Biochemist: Which surface of this Roadblock/LC7 domain protein does the nanobody cover?

The target sequence is: MIHSERLDAMRADIAGCSLVSFGDLQTALALRTSSAAPCPREKLDEIFAQAVASFAAADKLAQDMAQGGEPAEDTLVMTPRDLRVFVRSQSNGADVVCAVGDSHEAVPAMIASARELLRVAARGG

The starting nanobody is: QVQLVESGGGLVQAGGSLRLSCAASGRYFSHLSMGWFRQAPGKEREIVGAINSGGGRTYYADSVRGRVTISRDYAQNTVYLQMNSLKPEDTAVYYCAATFLSSGLALLFEALAFYWGQGTQVTVSS

Structure prediction before any mutation:
């Protein structure tokens, strides 16, 4: 379980990050969200649907490579308005952190912090 | 920010070997998937190969597979490209590139290569 204080801290520490959400790829549901502005349920549903679709596409590429590939641990979607990073749990493959940023400069921090959040969640944190 | 600096390029005879190095600065090296690209005169830049952030998975383009090896050294924040059995067709500027995505397959898409070095020239004479 990730406490909302950790999501709030991640979003606050990363310039340009407007949303951090923890949820489940199997159900495509957000479980906890930190957002700079009110976030409609429809937007969260869209974001998690993108996470599911982007991991499915990345996993298919890895399966199709003759040299062998691993399931993707993270993906990124670029929209005209923002960048969306998705990082899934290496331990269960279903827990996911979705983060939204306004520029490429936020992406390293968003991915690194999302990995740390998932590591804490795996320990029962 | 991540900065990438290539070294090790030069002139080599056909059949020879060369090792390129890419030193990465910044605190995120262990999170980077990294790769090598090359651009020959008059051609589009193409991937040579890539290594994932964990170091256990590599990808090599068909044109070089069997002749190149990518490895990484986390203590020195450096990725290497070992090239053997070099051919005149391998003549190009070689670029190091990196992404924060954990799979090196992300580098098949240049838009996902967030960081680039300035390149190092490799010239293979016949």
């Amino acid at each position: 379980m990730i406490h909302s204080e950790r999501l709030d801290a991640m979003r606050a520490d990363i310039a340009g990050c407007s949303l951090v959400s923890f949820g489940d790829l199997q159900t495509a549901l957000a479980l906890r969200t930190s957002s700079a502005a009110p976030c409609p349920r429809e937007k969260l549903d869209e974001i998690f649907a993108q996470a599911v679709a982007s991991f499915a596409a990345a996993d298919k590429l890895a399966q199709d490579m003759a040299q062998g590939g691993e399931p993707a641990e993270d993906t990124l979607v670029m929209t005209p308005r923002d960048l969306r990073v998705f990082v899934r749990s290496q331990s269960n493959g279903a827990d996911v952190v979705c983060a939204v940023g306004d520029s490429h400069e936020a992406v390293p921090a968003m991915i690194a912090s999302a990995r740390e959040l998932l590591r804490v969640a795996a320990r029962g944190g | 920010q991540v900065q990438l600096v290539e070294s090790g390029g030069g002139l080599v005879q056909a059949g020879g070997s060369l090792r390129l190095s890419c030193a990465a600065s910044g605190r995120y090296f262990s999170h980077l998937s990294m790769g090598w690209f090359r651009q020959a005169p008059g051609k589009e830049r193409e991937i040579v190969g890539a290594i994932n952030s964990g170091g256990g998975r590599t990808y090599y383009a068909d044109s070089v597979r069997g002749r190149v090896t990518i490895s990484r050294d986390y203590a020195q924040n450096t990725v290497y490209l070992q090239m053997n059995s070099l051919k005149p067709e391998d003549t190009a500027v070689y670029y190091c590139a990196a992404t924060f995505l954990s799979s090196g397959l992300a580098l098949l898409f240049e838009a996902l290569a967030f960081y680039w070095g300035q390149g190092t020239q490799v010239t293979v004479s016949s």

Structural biologist: It covers a short strand, neighboring helices and a loop, a largely hydrophobic patch with several charged residues. CDR3 makes much of the contact. All structures and binding effects here are computed by a prediction model, not measured. Each variant is built on the best design so far, the reference, and compared with it.

Biochemist: What does Phe100→Trp do in CDR3?

Structural biologist: It gives a poorer predicted binder. Phe100 rests against target Pro108, and with tryptophan the nanobody has no reliable placement. The larger ring may not fit.

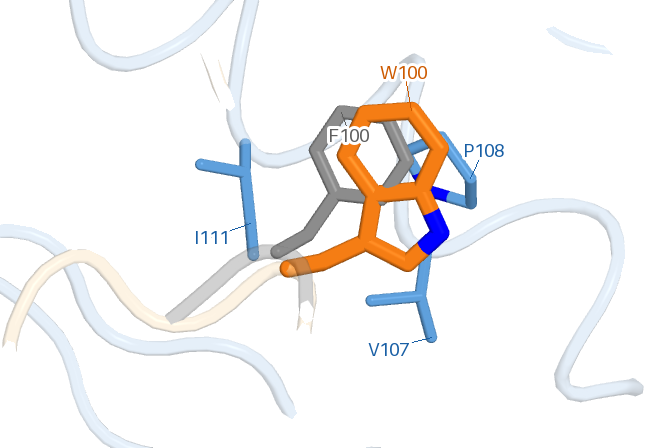
Phe100→Trp, with the old side chain gray, the new one orange, and target Val107, Pro108 and Ile111 blue. Each close-up shows one of several predicted models, with close polar atoms joined by dashes; the text counts only contacts that most of the models share.

Biochemist: And Phe114→Leu, further along CDR3?

Structural biologist: That is a poorer predicted binder too. The ring lies against target Leu76, His104 and Val107. Leucine may fill that space less well in this background, though its contacts are uncertain.

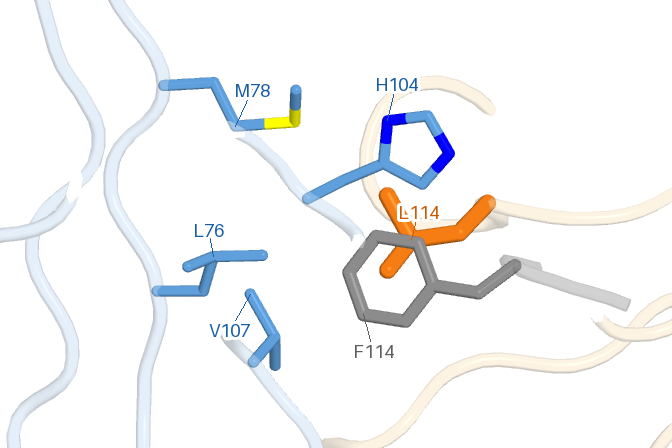
Phe114→Leu beside target Leu76, His104 and Val107.

Biochemist: How does Leu101→His fare?

Structural biologist: It is a far poorer predicted binder. Leu101 in CDR3 lies along the target strand at Asp74, Thr75 and Leu76, while the variant finds no dependable position. A polar ring probably suits that spot badly.

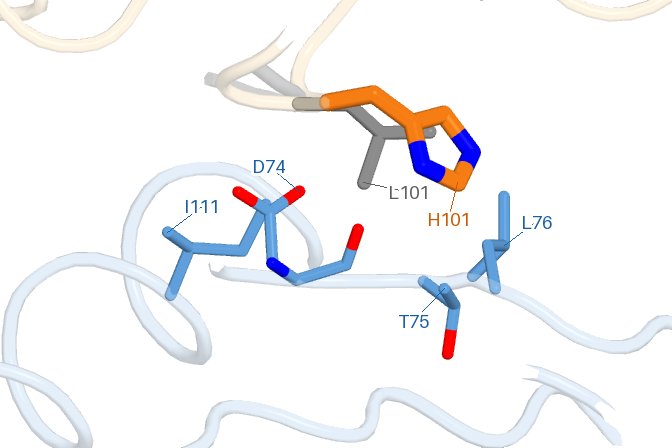
Leu101→His beside target Asp74, Thr75 and Leu76.

Biochemist: What about Phe100→Tyr, Phe109→Gln and Phe114→Leu together?

Structural biologist: They make a better predicted binder, which becomes the reference. Tyr100 keeps target Pro108 and adds Val107. Gln109 loses the ring's steady contact with target Leu61, and Leu114 only grazes target His104. No single replacement can take the credit, and since Leu114 hurts alone, context evidently matters.

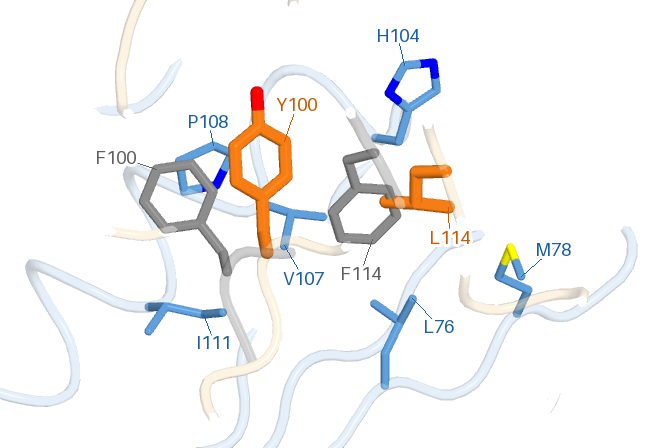
Phe100→Tyr and Phe114→Leu near target Leu76, His104, Val107 and Pro108.

Biochemist: What happens with Ser102→Gly in CDR3?

Structural biologist: The result is a much poorer predicted binder, with no trustworthy placement. Ser102 hydrogen-bonds to target Asp74 through both backbone and side chain. Glycine removes the hydroxyl and may loosen the loop.

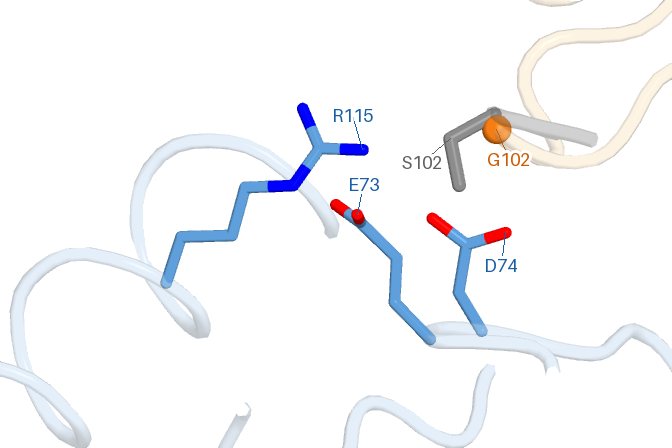
Ser102→Gly near target Glu73, Asp74 and Arg115.

Biochemist: And His31→Thr in CDR1?

Structural biologist: Predicted binding is about unchanged, so His31 stays. Neither residue holds a steady target contact in this background. Binder Leu114 settles against target His104, without evident benefit.

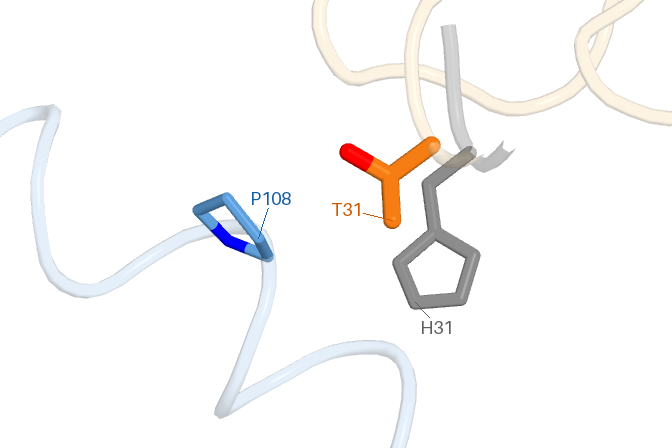
His31→Thr near target Pro108.

Biochemist: What does Leu114→Asp give?

Structural biologist: A far poorer predicted binder. Leu114 only brushes target His104, so that contact hardly explains why the whole complex becomes uncertain. Placing a charge beside a hydrophobic surface may be the cost.

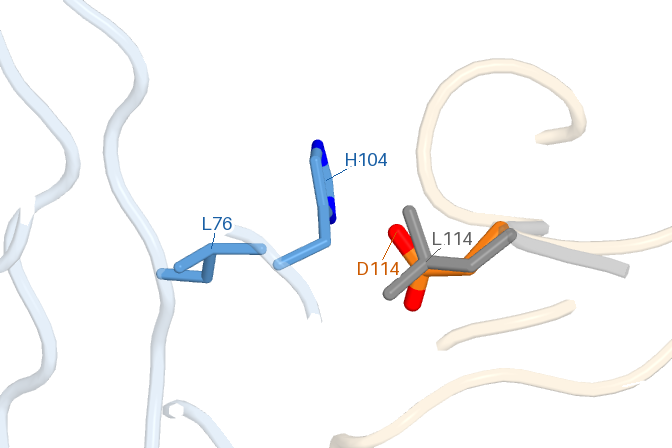
Leu114→Asp beside target Leu76 and His104.

Biochemist: Suppose Tyr59→Val in CDR2 comes with Leu101→Ile and Tyr115→Ser in CDR3.

Structural biologist: That variant is a much poorer predicted binder. In the reference, Tyr59 meets target Met65, Leu101 the target strand, and Tyr115 target His104. No convincing arrangement remains. Isoleucine's branching near the backbone might fit the strand badly, but the effects cannot be separated.

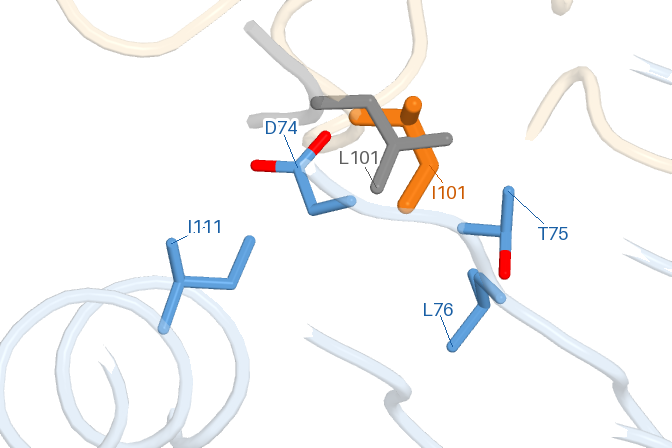
Leu101→Ile beside target Asp74, Thr75 and Leu76.

Biochemist: And Arg27→Lys and Tyr28→Trp in CDR1, with Leu101→Arg?

Structural biologist: Again a far poorer predicted binder, with no clear docking position. Arg27 has no stable contact to lose, while Tyr28 leans on target Pro108. I suspect the charge replacing Leu101 against the target strand, though nothing isolates it.

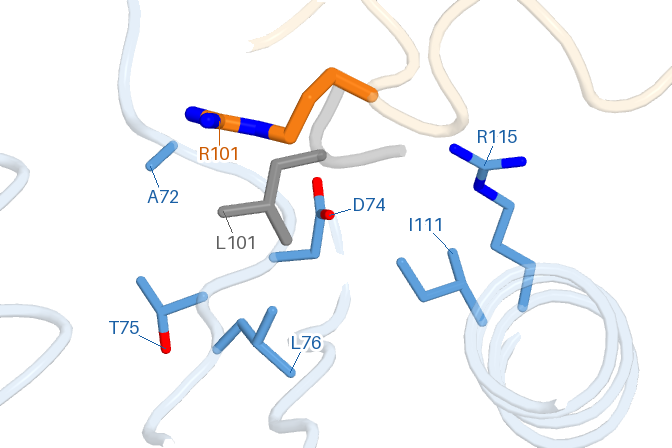
Leu101→Arg near target Asp74, Leu76, Ile111 and Arg115.

Biochemist: How about Leu112→Tyr in CDR3?

Structural biologist: It is a poorer predicted binder. Tyrosine keeps leucine's contact with target Leu76 and adds a hydrogen bond to that residue's backbone, while binder Gln109 gains target Leu61. Those contacts do not explain the decline.

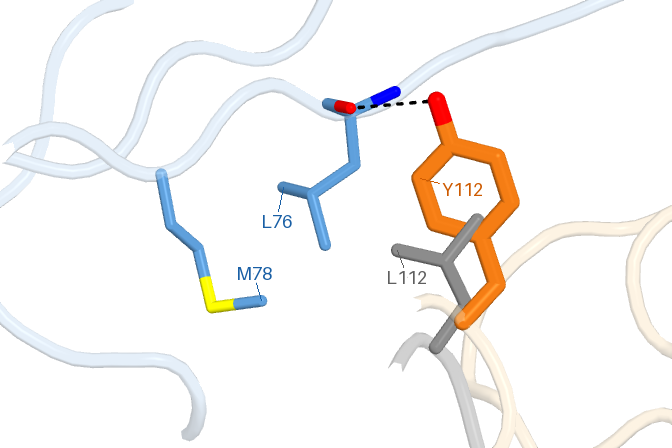
Leu112→Tyr beside target Leu76 and Met78.

Biochemist: What comes of Ser102→Ala, Leu105→Ile and Ala111→Asp, all in CDR3?

Structural biologist: A much poorer predicted binder, whose position is unresolved. In the reference, Ser102 bonds to target Asp74, Leu105 covers target Ala62 and Met65, and Ala111 skims target Met78. The lost hydroxyl, altered shape or new charge could each contribute.

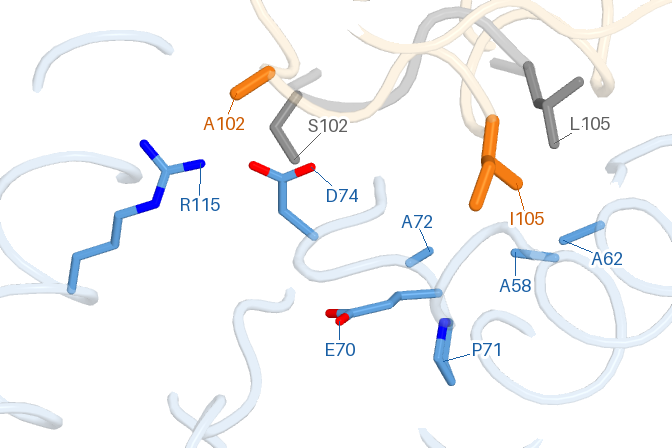
Leu105→Ile and Ser102→Ala near target Ala58, Ala62, Asp74 and Arg115.

Biochemist: And Tyr28→Thr?

Structural biologist: This one is a better predicted binder and becomes the reference. Threonine gives up the ring's contact with target Pro108, while binder Leu114 now sits against target His104. A smaller CDR1 residue may let CDR3 seat better.

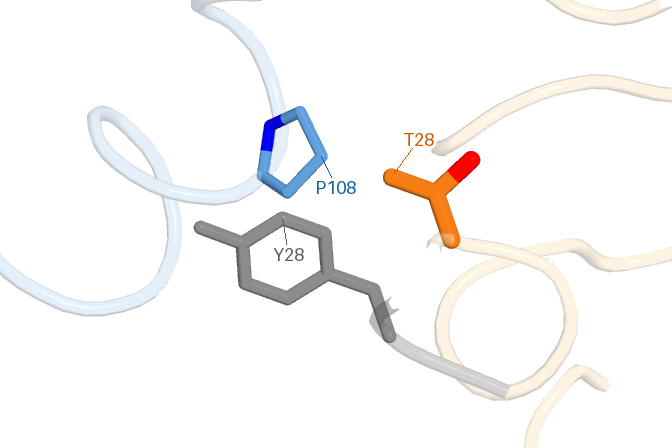
Tyr28→Thr near target Pro108.

Biochemist: What does Tyr115→Ser do alone?

Structural biologist: It yields a better predicted binder, carried forward as the reference. Tyr115 by now hydrogen-bonds to target Glu105. Serine makes no lasting contact, but binder Ser102 gains a hydrogen bond to target Arg115, perhaps through a shift of the loop. That points toward Val59 or Ile101 as the trouble in the earlier combination, although the background differs.

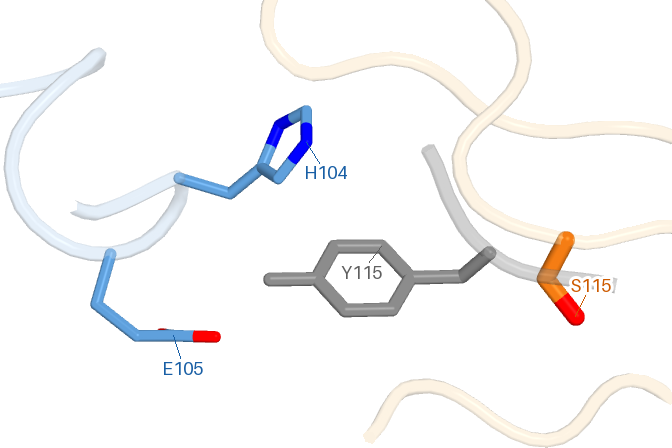
Tyr115→Ser near target His104 and Glu105.

Biochemist: How do Arg57→Pro in CDR2 and Leu105→Phe and Leu108→Tyr in CDR3 fare?

Structural biologist: Together they make a far poorer predicted binder that cannot be placed reliably. Arg57 forms a salt bridge with target Glu70, and the leucines cover target Leu61, Ala62 and Met65. Proline removes the charge, and the rings may crowd the helix.

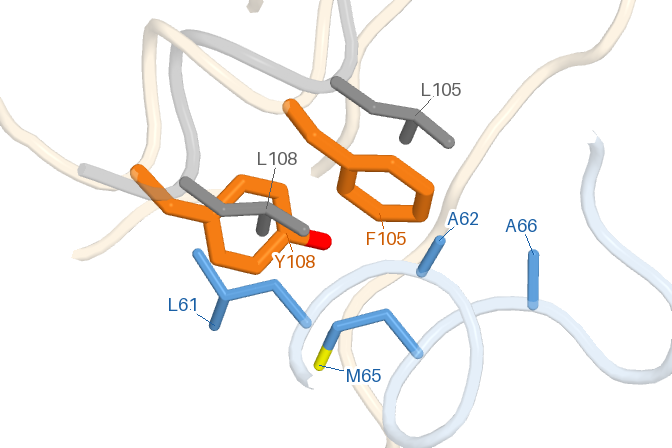
Leu105→Phe and Leu108→Tyr beside target Leu61, Ala62 and Met65.

Biochemist: And Ser102→Arg, Ser103→Tyr and Leu108→Ala?

Structural biologist: Also a far poorer predicted binder, with uncertain contacts. Ser103 has no regular partner, but Ser102 bonds to target Asp74 and Arg115, and Leu108 meets target Leu61 and Met65. Arginine may be too large for serine's site, and alanine too short to reach the helix.

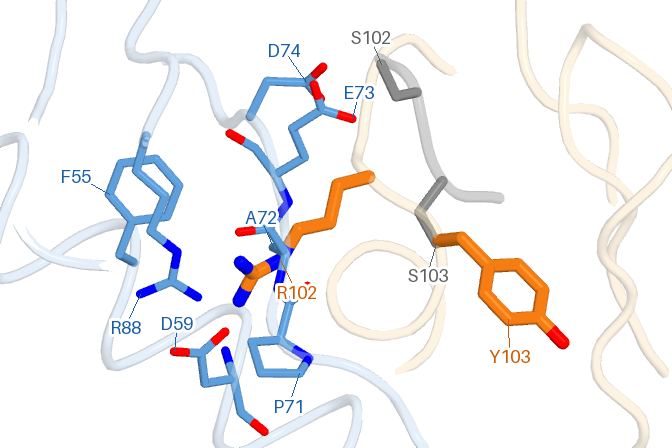
Ser102→Arg and Ser103→Tyr, laid onto the earlier design's pose, near target Glu73, Asp74 and Arg88.

Biochemist: What about Leu112→Asn?

Structural biologist: It is a much poorer predicted binder. Asparagine scarcely reaches target Leu76, and a new contact between binder Tyr59 and target Met65 does not compensate. Taken with the tyrosine result, this suggests a preference for a medium-sized hydrophobic side chain.

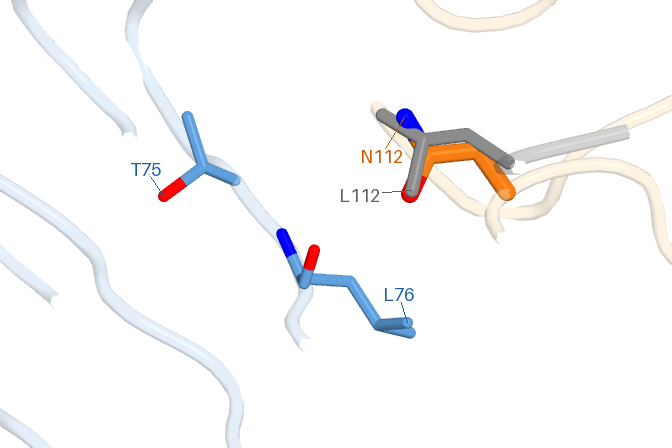
Leu112→Asn beside target Thr75 and Leu76.

Biochemist: What if Gln109→Phe restores the starting residue?

Structural biologist: The variant is a far poorer predicted binder, without a credible placement. Gln109 now lies against target Leu61, as phenylalanine does in the starting design, so contacts alone give no explanation. The altered loop may no longer accommodate the ring.

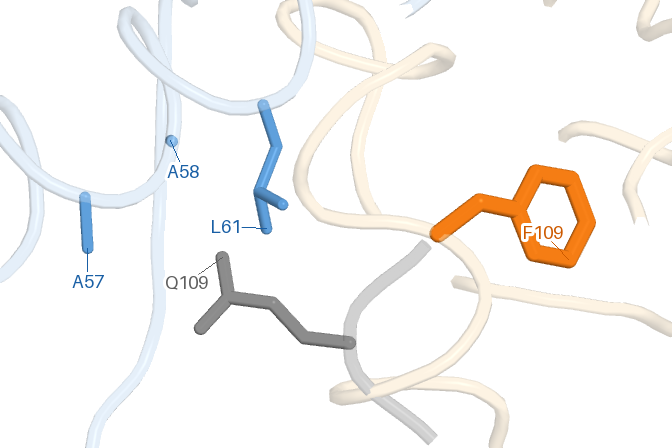
Gln109→Phe, laid onto the earlier design's pose, beside target Ala57, Ala58 and Leu61.

Biochemist: And Arg57→Lys, Tyr59→Val and Ser102→Gly?

Structural biologist: They give a much poorer predicted binder with no settled position. Lysine could in principle keep the salt bridge to target Glu70, and Tyr59 only grazes target Met65 and Glu70. Losing serine's hydroxyl beside target Asp74 and Arg115 may suffice, given glycine's earlier effect alone.

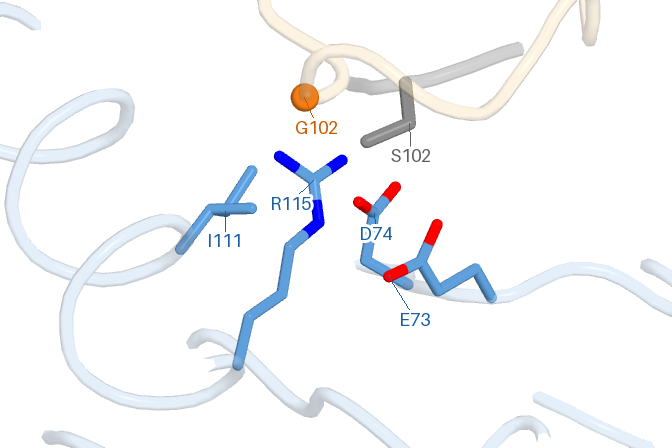
Ser102→Gly, laid onto the earlier design's pose, near target Asp74, Ile111 and Arg115.

Biochemist: Which design comes out best overall?

Structural biologist: The one carrying Tyr28→Thr, Phe100→Tyr, Phe109→Gln, Phe114→Leu and Tyr115→Ser. It is a far better predicted binder than the start, with moderate confidence in its interface.

Its sequence is: QVQLVESGGGLVQAGGSLRLSCAASGRTFSHLSMGWFRQAPGKEREIVGAINSGGGRTYYADSVRGRVTISRDYAQNTVYLQMNSLKPEDTAVYYCAATYLSSGLALLQEALALSWGQGTQVTVSS

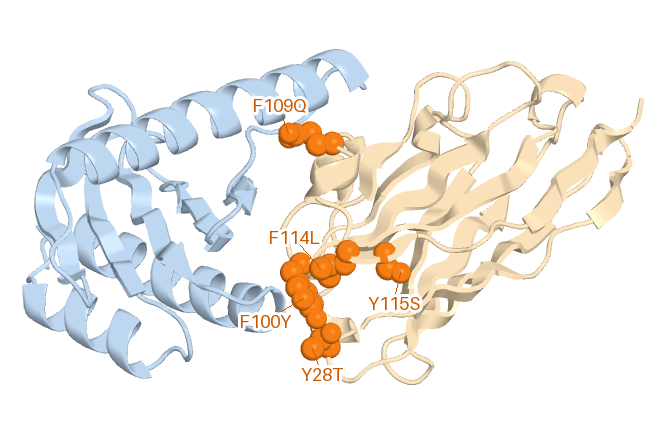
The whole final complex, with the target pale blue, the binder pale orange and side chains that differ from the start as orange spheres.

Biochemist: So what does this target want from a binder?

Structural biologist: The predictions favor an interface carried by CDR3. The clearest evidence is at the target strand, with binder Leu101 and Leu112 against Leu76, and the small hydroxyl side chain of binder Ser102 bonding to target Asp74 and Arg115. Binder Tyr100 lays its ring against target His104, Val107 and Pro108 and hydrogen-bonds to Glu105, with binder Leu114 also meeting His104.

Binder Leu105, Leu108 and Gln109 cover the target helix at Leu61, Ala62 and Met65, and binder Arg57 pairs with target Glu70. Those two leucines and the arginine change only in combinations, so their individual needs are less certain.

The predictions disfavor polar or charged replacements at binder positions 101, 112 and 114, losing Ser102, and the added bulk of Trp100, Tyr112 or a restored Phe109. At binder positions 28 and 115, they favor small polar side chains over tyrosine, even at the price of a direct contact.